Target: FCD domain-containing protein from unclassified Clostridioides (possibly a single domain of it).

Target sequence: MFQIRSAIEEFCTFLITSQYKETRAVETISKLKYLLDKQKYILLGDKNLNSFAEYDTLFHTTIVSYAQNTEFDKMFNNYMYRIKKISSRFLVT

Starting binder sequence: MSKEEKKIKEVNKIYRKVLFLQEYGGEEALINYLLKVEKKFKKDDDDDDDDDDDEDDKVFLDLIEIVLYFFAPSDPKLMEKFLKKMKKNQ

Predicted starting complex, target first:
Amino acid sequence: MFQIRSAIEEFCTFLITSQYKETRAVETISKLKYLLDKQKYILLGDKNLNSFAEYDTLFHTTIVSYAQNTEFDKMFNNYMYRIKKISSRFLVT
Amino acid sequence: MSKEEKKIKEVNKIYRKVLFLQEYGGEEALINYLLKVEKKFKKDDDDDDDDDDDEDDKVFLDLIEIVLYFFAPSDPKLMEKFLKKMKKNQ
């Protein structure tokens, strides 16, 4: 399960990199940079881990959506739903 | 090999090295590598009228930063440690 997610993200990251001068890749890179900057500000400021985790989800979803493949989106969304459900069970204290 | 192909290979090399160090290299080795790459690609843009297309360079540098921080969404403690060490090295 985690290995399948990793393979999808690595492929999408490679694709973004190989197309980095193309308009859609530039837009994706700009969004990823924005999400990273938000996570930096959280860690240098209030360290709200819930907000950090939401930006983490958006970061990975943005990478996967670059492939424009509805099957990748479905597989990744199911994975992220399971991770959120598991995390809620363990992190509620 | 074209200049663009060299840039793409450099990004892929960094990405693979970050993943390898995250999995097998340990925290200290990863942070030292991140600092090395950050220093290499840190650019003061004050005397570069020689560089006629800053938009392409900006996108490439943003891509470098994205792959440097690829570990960070999953490891906020390590990301915080890296950010603090960058401030000390300024």

All structures and effects described here come from computation, not from experiment.

## Step 1

What does Lys87→Ala do in the binder's fourth helix?

Result: Predicted affinity is about the same. Lys87 rests against the target's Leu44, while alanine makes no lasting contact, so this touch seems dispensable. The starting design stays.

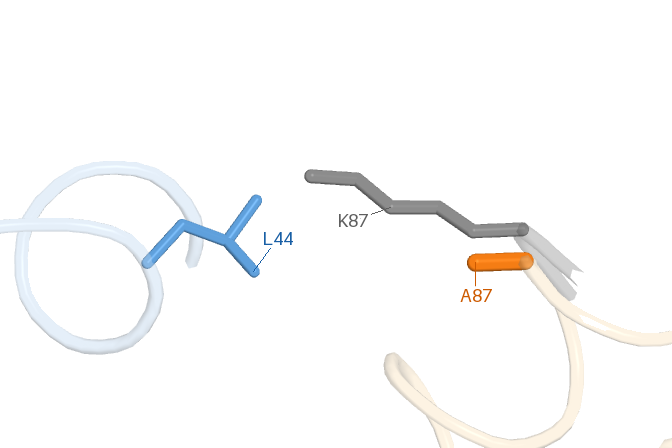
Lys87→Ala near the target's Leu44, with the old side chain gray, the new one orange and target residues blue, as in all close-ups. Only one of the repeated predictions is pictured each time, with dashes for its possible hydrogen bonds; the discussion ignores those that don't recur across predictions.

## Step 2

How does the binder fare with Lys7→Arg in helix 1 and Phe70→Ala in helix 3?

Result: Predicted affinity is higher, and both substitutions are kept. Arg7 lies against the target's Tyr20, which lysine only grazed. Ala70 gives up phenylalanine's contact with target Ile63, while binder Tyr15, Arg16 and Pro73 gain contacts with target Thr13, Phe14 and His60, respectively. Arginine's flat end may suit the tyrosine ring, or removing bulk may let the helices settle; the pairing leaves this open.

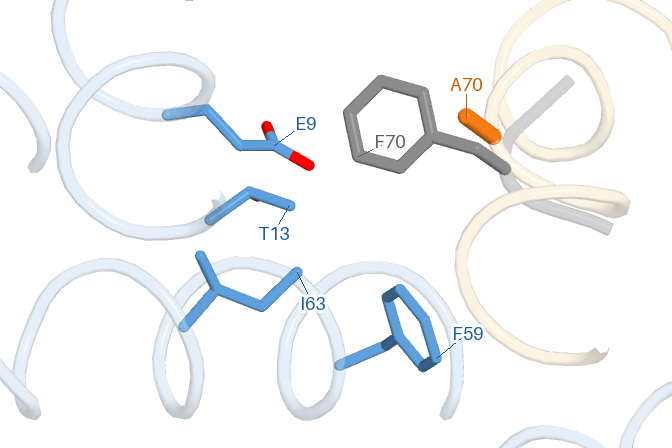
Phe70→Ala with the target's Glu9, Thr13, Phe59 and Ile63.

## Step 3

Does Asp75→Asn, in a binder loop, make a difference?

Result: The predicted effect is neutral. Neither side chain keeps hold of the target, which may be why removing the charge matters little.

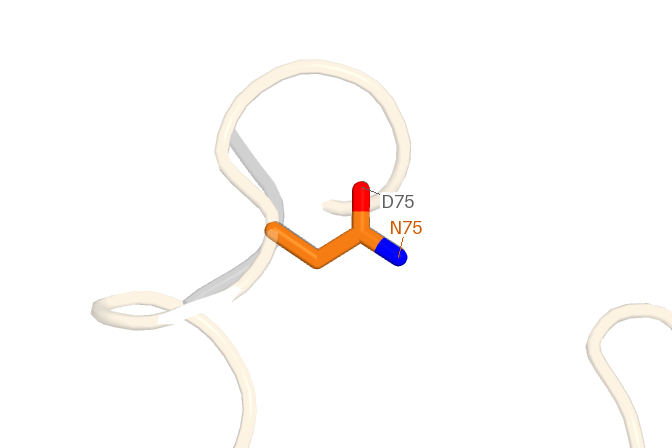
Asp75→Asn, with no target residue near enough to draw.

## Step 4

What follows from Leu83→Val in helix 4?

Result: Predicted affinity hardly moves. The shorter valine still meets the target's Lys40 and Leu44 but no longer reaches Leu43, a loss that appears tolerable.

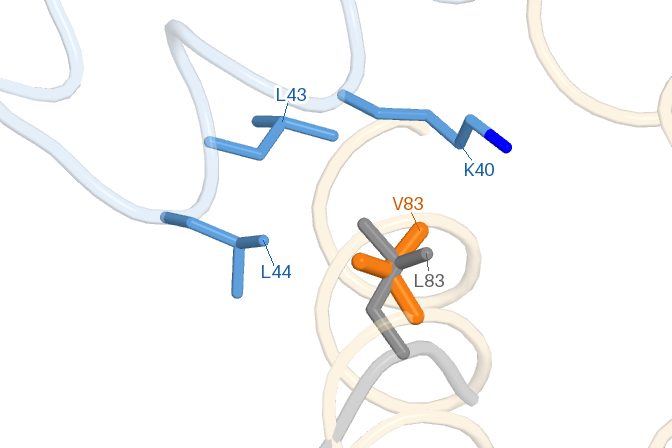
Leu83→Val beside the target's Lys40, Leu43 and Leu44.

## Step 5

What happens with Asp62→Ser and Ile66→Val, both in helix 3?

Result: The pair is expected neither to help nor to hurt. Ser62 only brushes the target's Lys33, where aspartate packed, and Val66 keeps target Leu32 and Phe59 but loses Ile29. New contacts farther along, including a backbone hydrogen bond between binder Ser74 and target Asp56, may compensate.

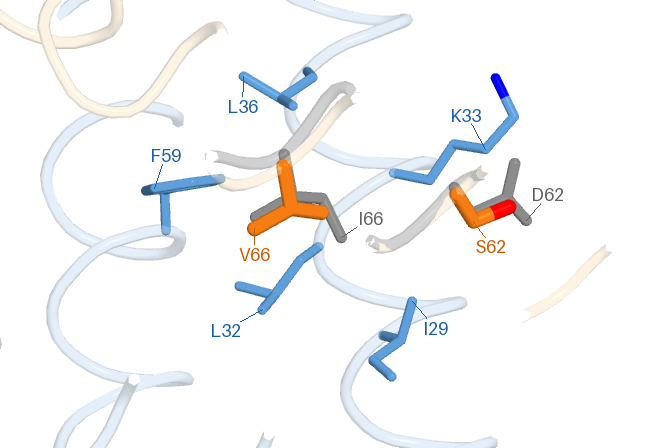
Ile66→Val and Asp62→Ser with the target's Ile29, Leu32, Lys33 and Phe59.

## Step 6

How do Glu4→Gln in helix 1 and Asp62→Tyr in helix 3 work out?

Result: Predicted binding is essentially unchanged. Neutral Gln4 loses the salt bridge to the target's Lys21 but lies against it and Tyr20. The larger Tyr62 adds target Ile29 to the existing Lys33 contact, with no net benefit.

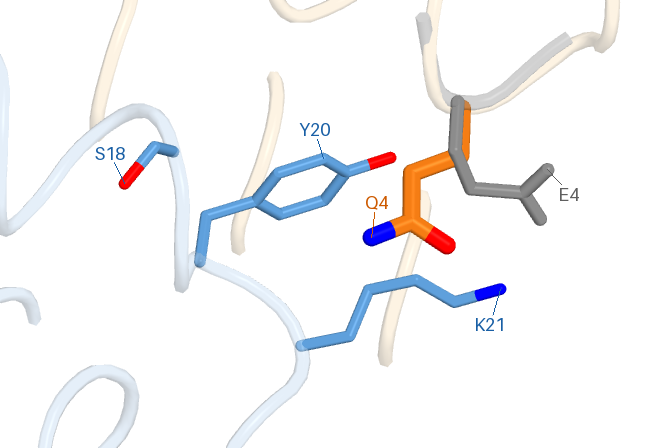
Glu4→Gln near the target's Ser18, Tyr20 and Lys21.

## Step 7

What about Tyr15→Arg with Arg16→Asp, in helix 1?

Result: The predicted effect is negligible. Arg15 stays against the target's Glu10 and Thr13 but lacks tyrosine's hydrogen bond to Thr13. Both positions lose target Phe14, and Asp16 brings a negative charge near Glu10. These contacts look poorer and do not explain the even outcome.

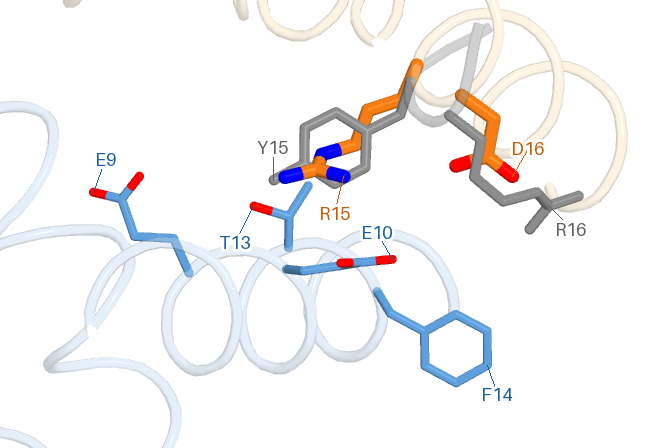
Tyr15→Arg and Arg16→Asp with the target's Glu10, Thr13 and Phe14.

## Step 8

What does Glu4→Gln do alongside Ile8→Val in helix 1?

Result: The design is expected to bind about as well as the best design so far. Valine, branched near the backbone like isoleucine, preserves the packing on the target's Thr17, Ser18 and Tyr20. Gln4 again gives up the salt bridge to target Lys21, suggesting that it is not essential.

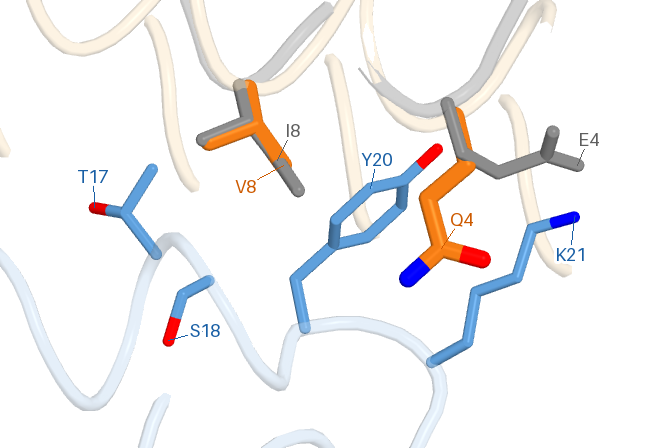
Ile8→Val and Glu4→Gln with the target's Thr17, Ser18, Tyr20 and Lys21.

## Step 9

Does Leu19→Ile in helix 1 change anything?

Result: Predicted affinity holds level. Either isomer leans on the target's Glu10. Elsewhere, the hydrogen bond from binder Tyr15 to target Thr13 goes, and a backbone one appears between binder Ala70 and target Arg5.

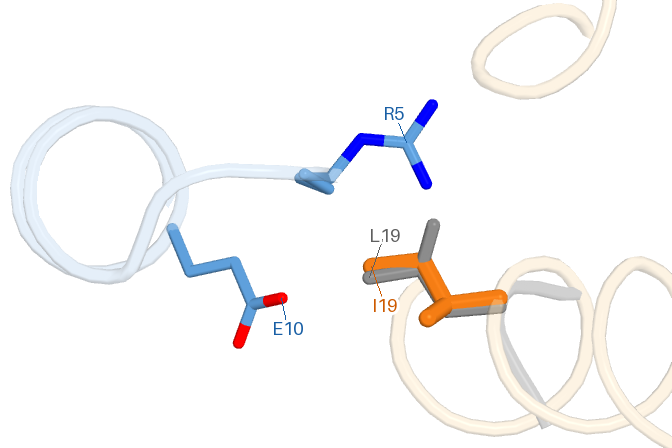
Leu19→Ile near the target's Arg5 and Glu10.

## Step 10

What is the effect of Arg7→Met and Glu23→Met, both in helix 1?

Result: Predicted affinity is far lower, and the pair is discarded. Met7 scarcely reaches the target's Tyr20, against which arginine packed, and position 23 has no stable target contact either way. Binder Leu19 and Val59 also lose target Glu10 and Ile29, respectively. Losing arginine is a plausible cause, but an indirect effect of Met23 cannot be excluded.

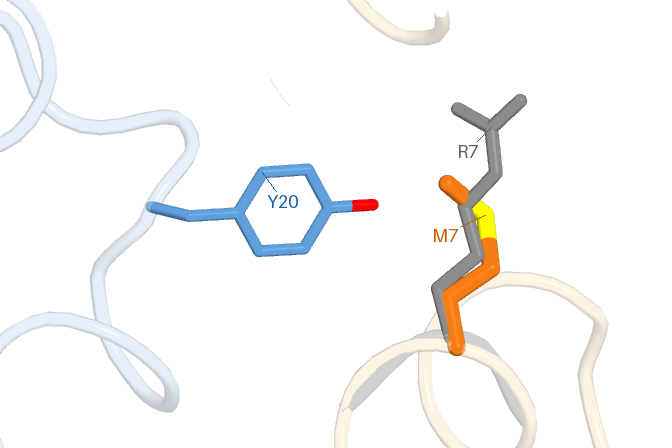
Arg7→Met beside the target's Tyr20.

## Step 11

What comes of Pro73→Thr, near the end of helix 3?

Result: This is expected to be a stronger binder, and it becomes the best design so far. Proline simply rested on the target's Asp56 and His60. Threonine hydrogen-bonds to both, packs against target Gln39 and Phe59, and forms a backbone hydrogen bond with Gln39. Neighbouring binder Ser74 also bonds to target Asp56. The gain probably comes from a small side chain whose hydroxyl satisfies polar partners while its methyl group offers nonpolar surface.

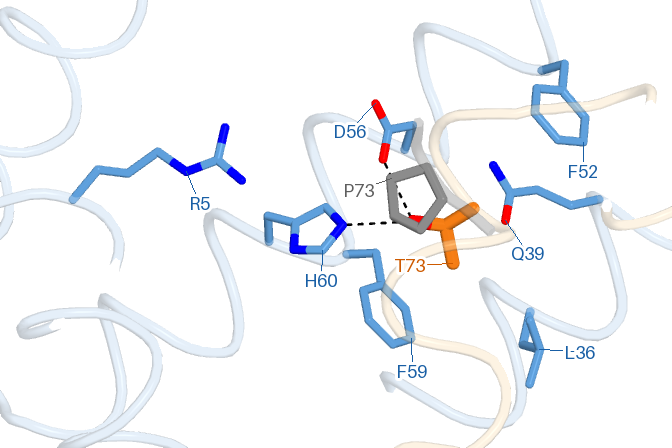
Pro73→Thr among the target's Gln39, Asp56, Phe59 and His60.

## Step 12

How does the binder respond to Arg7→Lys with Thr73→Asp?

Result: The predicted effect is negative, so Arg7 and Thr73 stay. Lys7 still lies on the target's Tyr20. Asp73 gains a salt bridge to target Arg5 and touches His60, but threonine's hydrogen bonds vanish, as does that of binder Ser74. Aspartate is likely a poor partner for the target's acidic Asp56, though the lysine may share the blame.

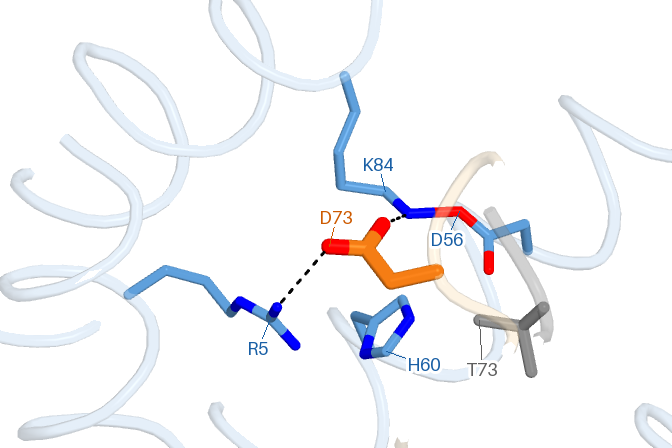
Thr73→Asp near the target's Arg5, Asp56 and His60, with the old binder overlaid on the new pose.

## Step 13

What do Asn12→Met in helix 1 and Asp56→Ala in helix 3 of the binder bring?

Result: Predicted affinity stays much as it was. Met12 extends asparagine's contact with the target's Phe14 to Thr13 and Thr17, while Ala56 touches target Lys21 without the former salt bridge. A gain and a loss may cancel, or both may be minor.

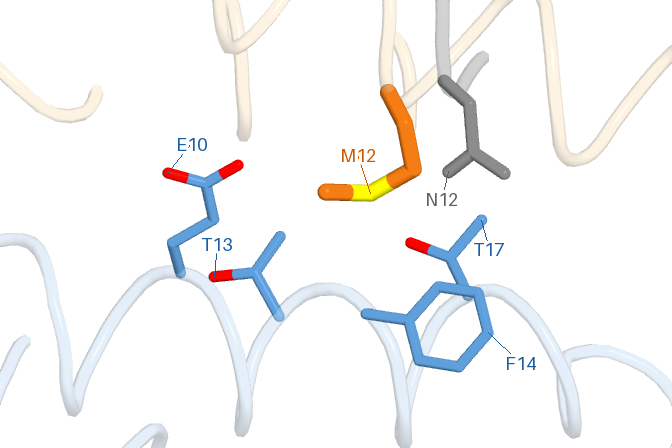
Asn12→Met with the target's Thr13, Phe14 and Thr17.

## Step 14

What happens when Ile8→Leu is made in helix 1?

Result: The substitution is expected to hurt and is dropped. Leucine keeps the target's Thr17 and Ser18 but trades Tyr20 for Phe14, and binder Asn12, Tyr15 and Arg16 all lose their contact with that phenylalanine. Since valine was tolerated in step 8, shape seems to matter: leucine branches farther out and may crowd its neighbours off the ring.

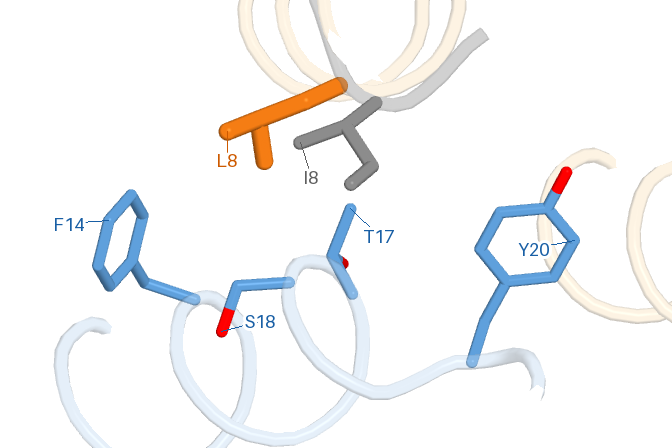
Ile8→Leu with the target's Phe14, Thr17, Ser18 and Tyr20.

## Step 15

How do Phe60→Leu in helix 3 and Leu83→Glu in helix 4 fare?

Result: No real change in affinity is predicted. Leu60 sits against the target's Tyr20, which phenylalanine only skimmed. Glu83 exchanges contact with target Leu43 for a salt bridge to Lys40, so this position appears to accept a charge as well as a nonpolar group.

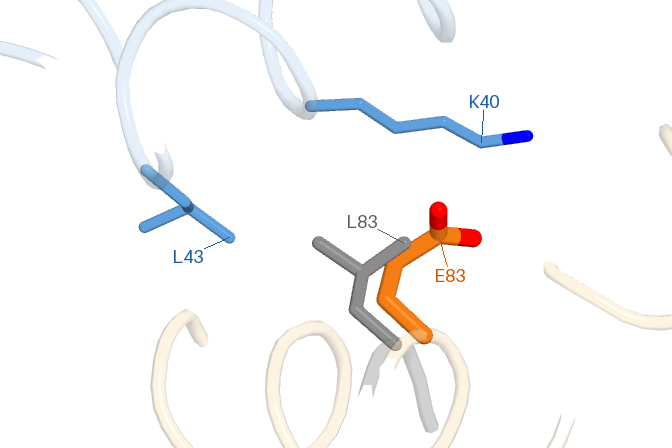
Leu83→Glu beside the target's Lys40 and Leu43.

## Step 16

Do Val59→Thr in helix 3 and Lys81→Arg in helix 4 matter?

Result: Their predicted effect is close to nil. Threonine, shaped like valine but more polar, retains the target's Val26 and Ile29 while losing Tyr20. Neither residue at position 81 holds on to the target.

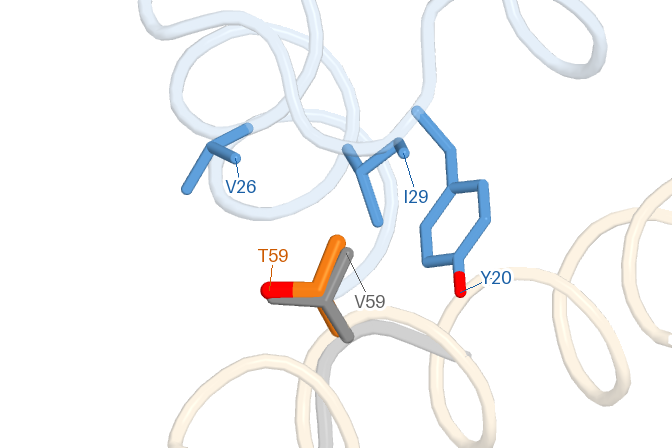
Val59→Thr with the target's Tyr20, Val26 and Ile29.

## Step 17

What is the outcome of the binder's Asp56→Glu in helix 3 with Glu80→Lys in helix 4?

Result: Predicted affinity is similar, and neither is kept. The longer Glu56 maintains the salt bridge to the target's Lys21. Lys80 loses glutamate's bridge to target Lys47, which suggests that pairing contributes little.

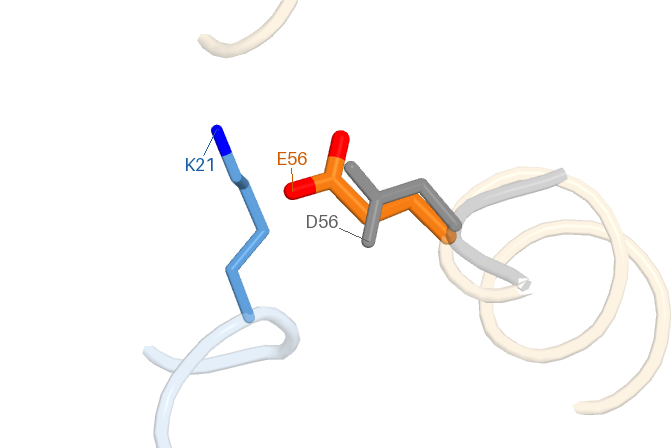
The binder's Asp56→Glu beside the target's Lys21.

## What the predictions favor

The best design overall comes from step 11 and carries Lys7→Arg, Phe70→Ala and Pro73→Thr. It is expected to be a much stronger binder than the starting design, and its interface is modelled with confidence.

Final sequence: MSKEEKRIKEVNKIYRKVLFLQEYGGEEALINYLLKVEKKFKKDDDDDDDDDDDEDDKVFLDLIEIVLYAFATSDPKLMEKFLKKMKKNQ

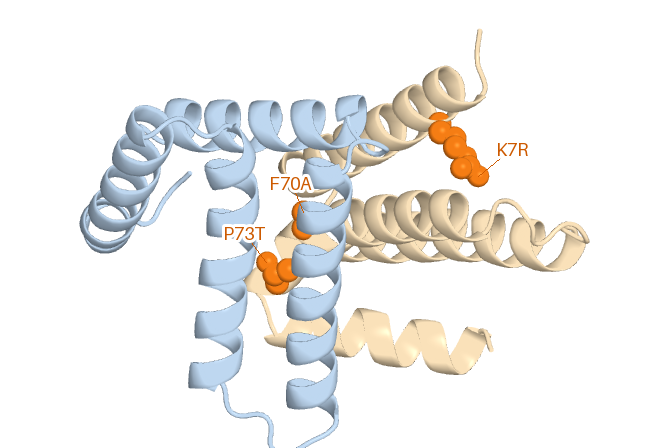
The final complex, with the target pale blue, the binder pale orange and side chains that differ from the start as orange spheres.

Around the target's Thr17 and Tyr20, the predictions favor isoleucine or valine at binder position 8. They also favor arginine at 7, although it was only ever changed alongside another substitution. At the target's Gln39, Asp56 and His60, they favor a small, neutral hydrogen-bonding residue at binder position 73, with threonine the best tried and alanine nearby at 70.

Between these sites, the binder's nonpolar Val59, Leu63 and Ile66 cover the target's Val26, Ile29 and Leu32. Binder Tyr69, Pro76 and Met79 continue the interface across target Leu36, Leu43, Leu49 and Phe52. Of these binder positions only 59 and 66 were varied, and both tolerate similarly branched side chains.

Binder positions 62, 83 and 87 appear permissive, and individual salt bridges to the target's Lys21 and Lys47 seem optional. The predictions argue against leucine at 8, methionines at 7 and 23 together, and aspartate at 73 combined with lysine at 7.